# Tuning a minibinder against a Pseudomonas Tsi6 domain-containing protein

The target, a Tsi6 domain-containing protein from Pseudomonas: MKPTTPLGYVQKAIDITAQRNKACPAYPIYGMLLNQLDYVKAVFEGREQDKSKLHQLSIGAIASKDFEENDPELARALKDAYYVAIQSARGLKVQLPD

The starting minibinder: RRSLAEQRRSLERATEKYRRARRRGASSSDLARFKAALDLFRMLLSGAERAGRRGRLTEAAIHQLEVIRQQLVDAEFSPA

Computed backbone of the complex, before any changes:
Amino acid sequence: MKPTTPLGYVQKAIDITAQRNKACPAYPIYGMLLNQLDYVKAVFEGREQDKSKLHQLSIGAIASKDFEENDPELARALKDAYYVAIQSARGLKVQLPD
Amino acid sequence: RRSLAEQRRSLERATEKYRRARRRGASSSDLARFKAALDLFRMLLSGAERAGRRGRLTEAAIHQLEVIRQQLVDAEFSPA
């Protein structure tokens, strides 16, 4: 089901990454992704007021470098989450991925 | 460094390890955990094989396969 909110895209990326992390906890990149995604979620939920780390997210670059070919579902979810996060960081009216 | 053909054989061995553990009455939680890792390995290997055919196999993809392959090799099962 396609999310209809920016937070929905962040949550979708969390859910997929958590599934991968549970399946292979030995691969440390999944935990690193979850830490960044949890921060984005906290910002979008208003629990985190410091938005400055939205400019330091690596989730989009990791999606392209590490997952685009072998885990396209995760790569797309991470890129979509990055897309909504970086618009918020730049003070833009957030548009949804398509 | 293992080739994708060797990794495909590793998938076959991990599949048989799962079936054997199931026949021997391993705990349901151990079986579920192993099956999740096995399914992920299968998916990542299929993706790596597609990438290889396109000349786009990356070191990250190879490393991922090795990490999960070793996890499957090291996995142990408790009785139910």

Every structure and outcome here comes from a computer prediction, not from a lab experiment.

## Helix 2 at the target's Asn70

What does G47E do in the binder's second helix? It scores far below the starting design. Gly47 only grazes the target's Glu69 and Asn70, and with glutamate there, the model cannot place the binder with confidence. A likely cause is the acid arriving near the target's Glu69 and Asp71.

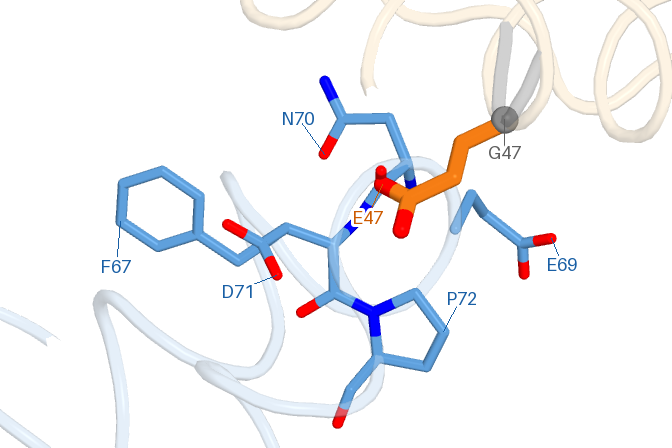
G47E laid onto the earlier pose near Glu69, Asn70 and Asp71, with the old side chain gray, the new one orange and target residues blue. Here and below, any dashes link polar atoms that lie close in one sampled model; the text counts only contacts that most of the models share.

## Along helix 3

How does A60I fare in the third helix? It ranks level with the start. Isoleucine keeps alanine's contact with the target's Asp66 and reaches Lys65, but the binder's His63 loses its packing on Tyr27, and its Gln64 a hydrogen bond to Tyr30. These changes may cancel out.

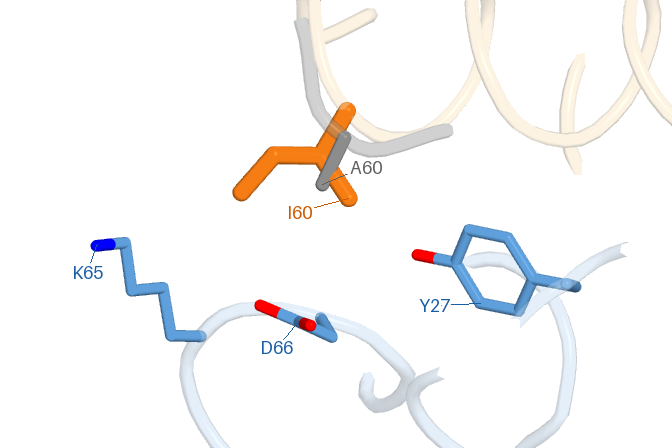
A60I beside the target's Tyr27, Lys65 and Asp66.

What about A60I/Q71D? This mutant underperforms badly in silico. Ile60 still rests on the target's Asp66. Gln71 packed on the target's Cys24 and hydrogen-bonded to the Ala23 backbone, whereas the shorter aspartate only brushes Cys24 and Pro25. Since A60I alone is neutral, Q71D is the probable culprit.

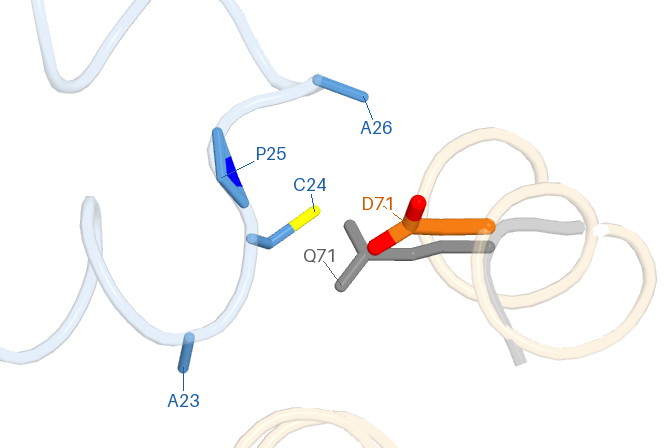
Q71D with the target's Ala23, Cys24, Pro25 and Ala26.

## Helix 2 from Ala23 to Asn70

How do two helix 2 substitutions, A36S/G47N, compare with the start? They rank higher, and this becomes the best design so far. Ser36 packs on the target's Ala23, which alanine hardly reached. Asn47 packs on the target's Asn70 and hydrogen-bonds to its backbone, a job suited to a neutral amide.

Elsewhere, the binder's Leu40 gains contact with Arg20 and its Ala61 with Asn70, while its Ala51 and Arg54 give up their packing and salt bridge, respectively, with Glu69. The new hydrogen bond is a plausible source of the gain, but neither substitution is tried alone.

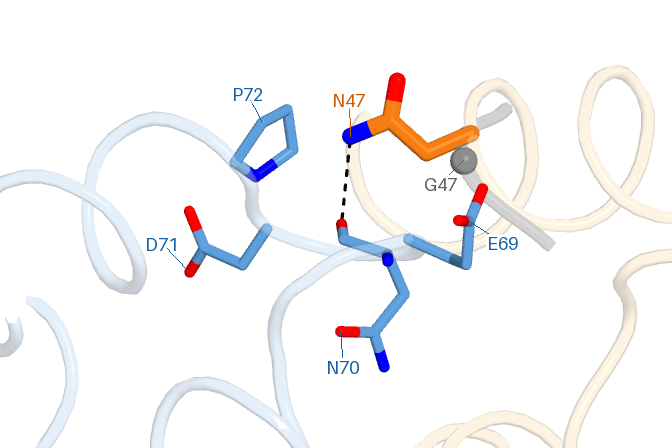
G47N with the target's Glu69, Asn70, Asp71 and Pro72.

## Helix 3 and the loop before it

With A36S/G47N carried forward, what does V67N do in helix 3? It is computed to be strongly unfavorable. Val67 lies against the target's Ala26 and Tyr27, and the mutant has no reliable pose. A polar amide probably suits this nonpolar patch poorly.

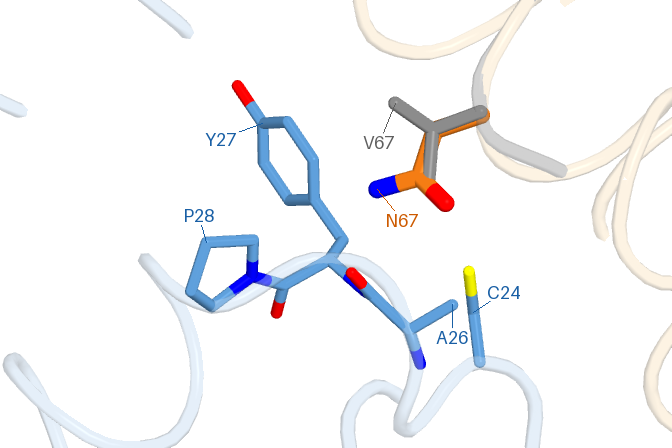
V67N laid onto the earlier pose near the target's Ala26 and Tyr27.

What happens with R56H/Q64F, in the loop and helix 3? The pair ranks far lower than the best design so far. His56 still touches the target's Glu69 but lacks arginine's salt bridge. Phe64 packs on the target's Tyr27, Tyr30 and Phe67, giving up glutamine's hydrogen bonds to Tyr30 and Asn70, and the binder's Leu40 loses Arg20. The ring may be too bulky, though this mutant cannot separate the substitutions.

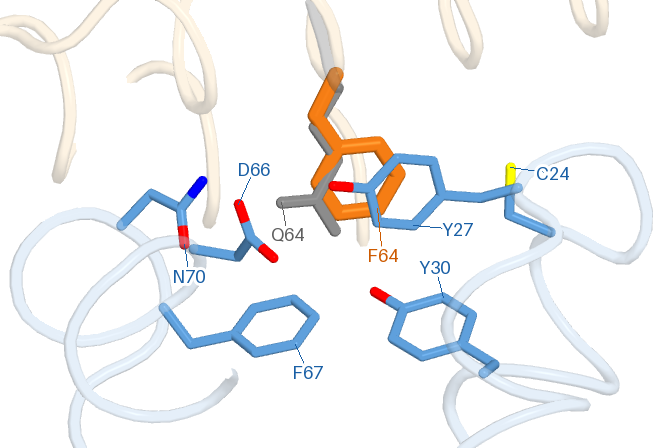
Q64F among the target's Tyr27, Tyr30, Phe67 and Asn70.

Does A60V make a difference? It is predicted to be tolerated, without benefit. Valine touches the target's Asp66 just as alanine does. As with isoleucine, extra hydrocarbon seems to offer little beside this charged residue.

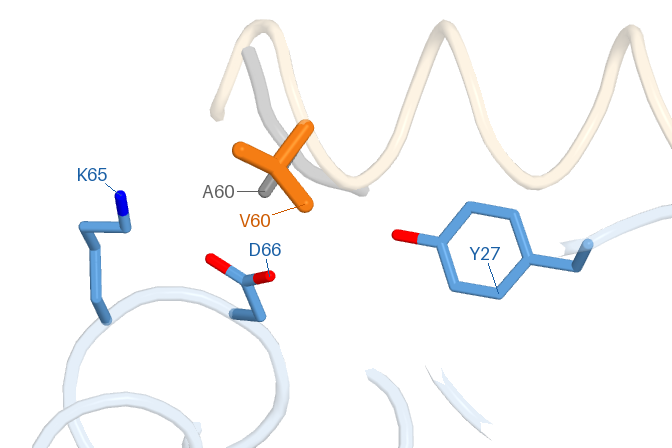
A60V near the target's Tyr27, Lys65 and Asp66.

And V67A? It scores below the best design so far. Alanine keeps contact with the target's Tyr27 but falls short of Ala26. The binder's Gln64 also trades its hydrogen bond to Tyr30 for bonds to Tyr27 and the Asp66 backbone. Together with V67N, this suggests that position 67 needs both nonpolar character and enough size.

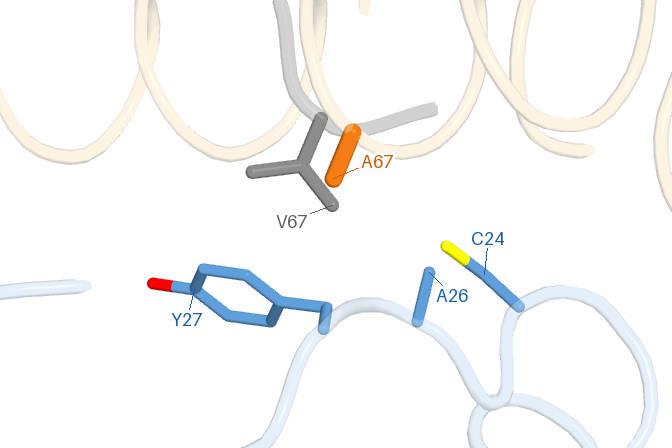
V67A beside the target's Cys24, Ala26 and Tyr27.

Where does Q71E land? It ranks about the same. Glutamate keeps the packing on the target's Cys24, adds Ala26, and hydrogen-bonds to the Ala26 backbone instead of Ala23's. An acid is acceptable here, so aspartate's trouble was probably its shorter reach.

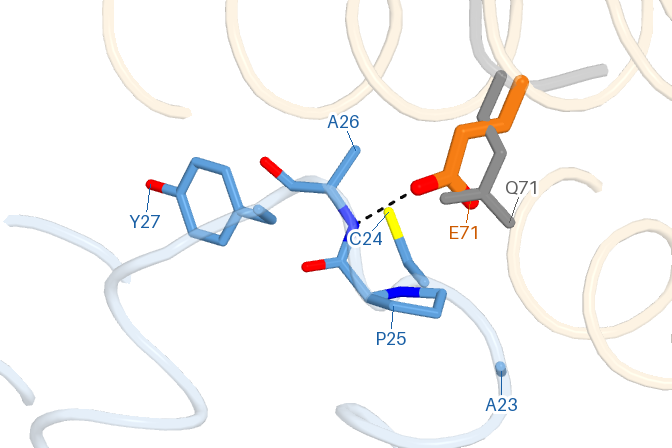
Q71E alongside the target's Ala23, Cys24 and Ala26.

What comes of Q64L in helix 3? It outperforms the best design so far in silico and takes its place. Gln64 packed on the target's Tyr27 and Phe67 and hydrogen-bonded to Tyr30 and Asn70. Leucine retains only the Tyr27 packing, so the contacts alone do not explain the gain. Perhaps a medium-sized nonpolar side chain is easier to bury among these rings than an amide, while taking less room than phenylalanine.

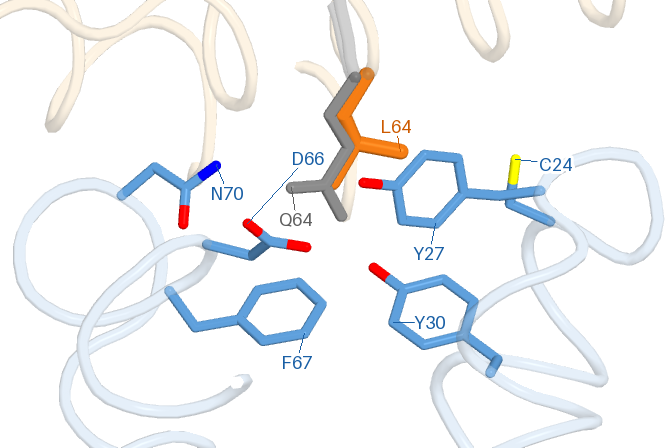
Q64L among the target's Tyr27, Tyr30, Phe67 and Asn70.

## Around the target's Ala23 and Cys24

Now building on A36S/G47N/Q64L, how does L40A/Q71M do? It is predicted to be severely damaging. Leu40 covered the target's Arg20 and Ala23, while alanine scarcely reaches Ala23, although the binder's Met43 picks up Arg20. Met71 packs on the target's Cys24, Pro25 and Ala26 but loses the backbone hydrogen bond. Either loss could be responsible.

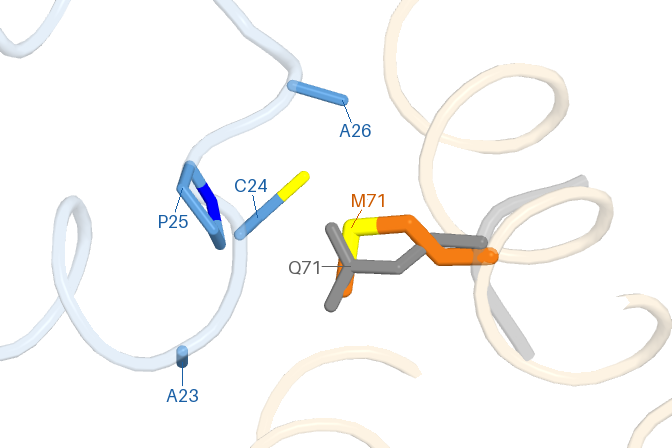
Q71M against the target's Ala23, Cys24, Pro25 and Ala26.

Does Q71E behave differently with Leu64 present? No, the ranking again holds steady. Glutamate once more packs on the target's Cys24 and Ala26 and bonds to the Ala26 backbone, and the binder's His63 regains Tyr27. Either backbone partner appears to serve, and Gln71 stays.

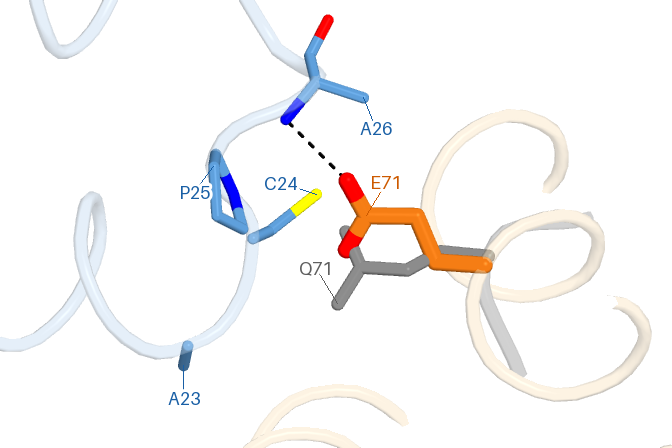
Q71E with the target's Ala23, Cys24, Pro25 and Ala26.

What is the effect of L40F/N47T, both in helix 2? The mutant ranks lower. Phe40 adds the target's Cys24 to leucine's contacts, while Thr47 stays against Asn70 without the backbone hydrogen bond. The binder's Leu44 loses Asn70 and its Gln71 loses Cys24, though its Thr58 gains Glu69. Crowding by the ring, the missing bond, or both could explain the drop.

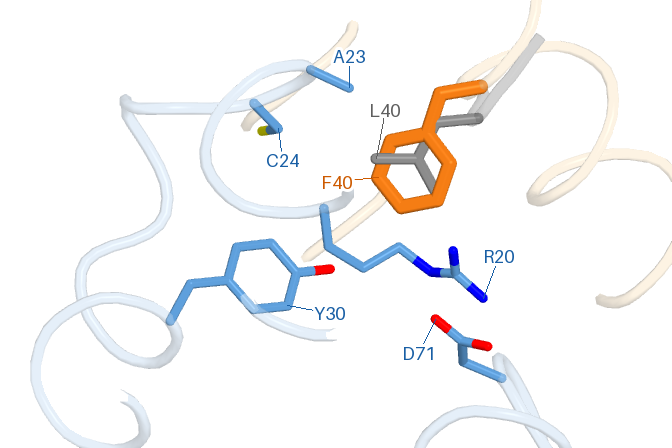
L40F near the target's Arg20, Ala23 and Cys24.

What does I68A change in helix 3? The design scores about as before. Alanine nearly loses isoleucine's contact with the target's Cys24, and the binder's Leu40 slips off Arg20. Neither contact seems essential in this setting.

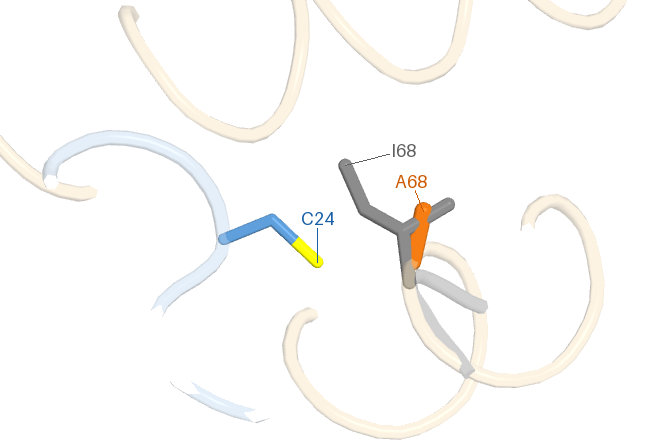
I68A next to the target's Cys24.

## The target's Glu69 and Asn70

How does N47D, an amide-to-acid swap, compare? It scores far below the best design so far. Aspartate packs on the target's Asn70 and Pro72 but loses the backbone hydrogen bond, and the binder's Leu44 shifts from Asn70 to Asp71. Aspartate is shaped like asparagine, but its charged side chain cannot donate a hydrogen bond and is probably repelled by the nearby acids, echoing G47E.

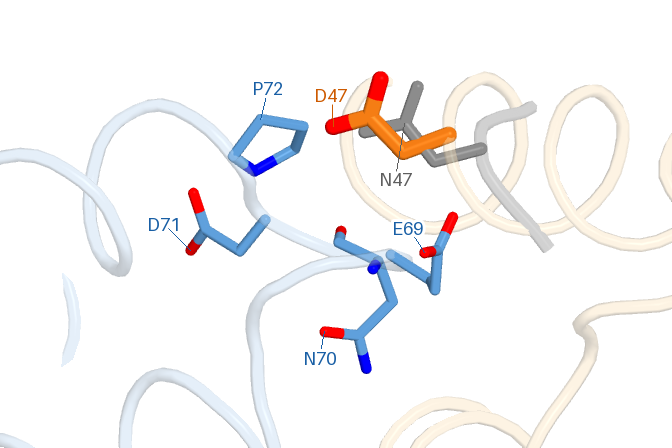
N47D with the target's Glu69, Asn70, Asp71 and Pro72.

And R56L, in the binder's loop? It is computed to be neutral. Leucine still packs on the target's Glu69, without a salt bridge. That charge pair looks dispensable, which hints that Phe64 was the larger problem in R56H/Q64F, although histidine is never tried alone.

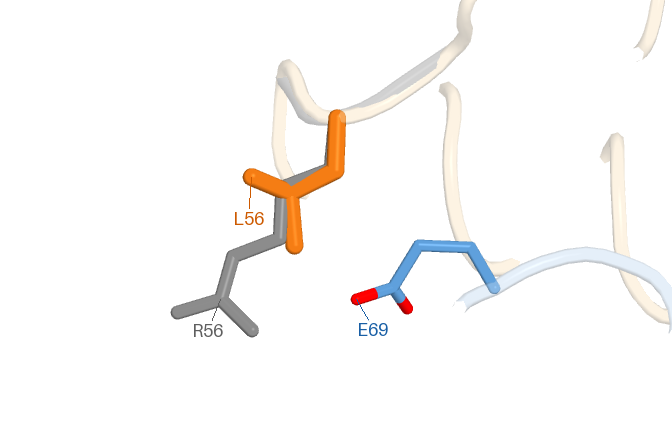
R56L beside the target's Glu69.

## From the target's Arg20 to Tyr27

What do the aromatic substitutions L40Y/I68F bring? They underperform in silico. Tyr40 keeps leucine's packing on the target's Arg20 and Ala23 and adds a hydrogen bond to Arg20. Phe68 stays on the target's Cys24, and the binder's Leu64 gains Phe67. These contacts do not account for the decline; one or both rings may fit awkwardly.

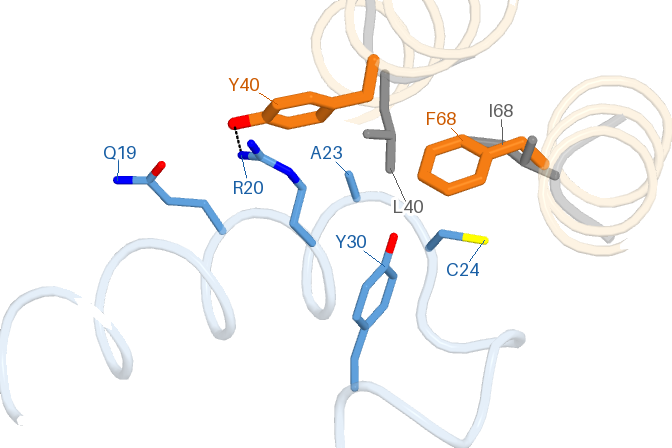
L40Y/I68F near the target's Gln19, Arg20, Ala23, Cys24 and Tyr30.

Does H63Q in helix 3 matter? It leaves the ranking essentially unchanged. His63 only skims the target's Tyr27, and glutamine makes no consistent contact, suggesting that this position is peripheral.

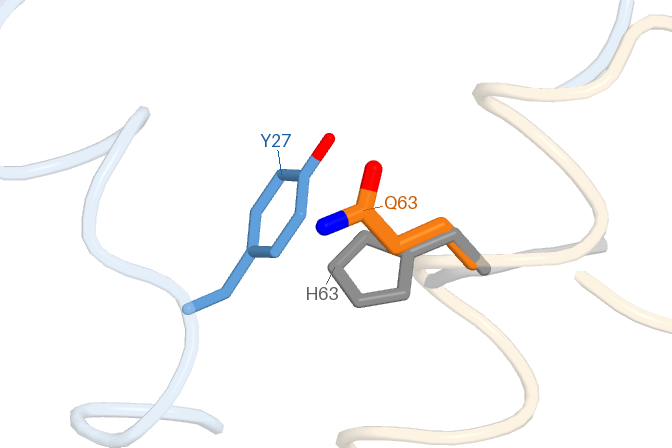
H63Q near the target's Tyr27.

## What this target wants

The best design overall carries A36S/G47N/Q64L. It ranks far above the start, and its interface is predicted with confidence.

Its sequence: RRSLAEQRRSLERATEKYRRARRRGASSSDLARFKSALDLFRMLLSNAERAGRRGRLTEAAIHLLEVIRQQLVDAEFSPA

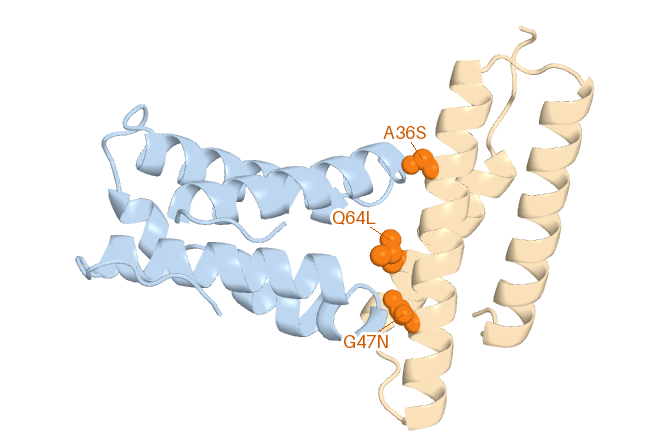
The final complex, with the target pale blue, the binder pale orange and side chains that differ from the start as orange spheres.

The predictions favor a neutral hydrogen-bonding side chain at binder position 47, with asparagine reaching the backbone of the target's Asn70; its gain over glycine is seen only alongside Ser36. Against the target's Ala26 and Tyr27, they favor medium-sized nonpolar residues, namely Val67 and Leu64. Position 71 does best with glutamine or glutamate, long and polar enough to bond to the target's backbone near Cys24. Leucine remains the choice at 40, over the target's Arg20 and Ala23, though its replacements all come paired with other substitutions.

Binder positions 56, 60, 63 and 68 accept the single substitutions tried, without improving. The predictions argue against acids at 47, a polar or smaller residue at 67, and aspartate at 71. Every mutant with a new large aromatic ring at 40, 64 or 68 also ranks lower, though none isolates the ring's effect.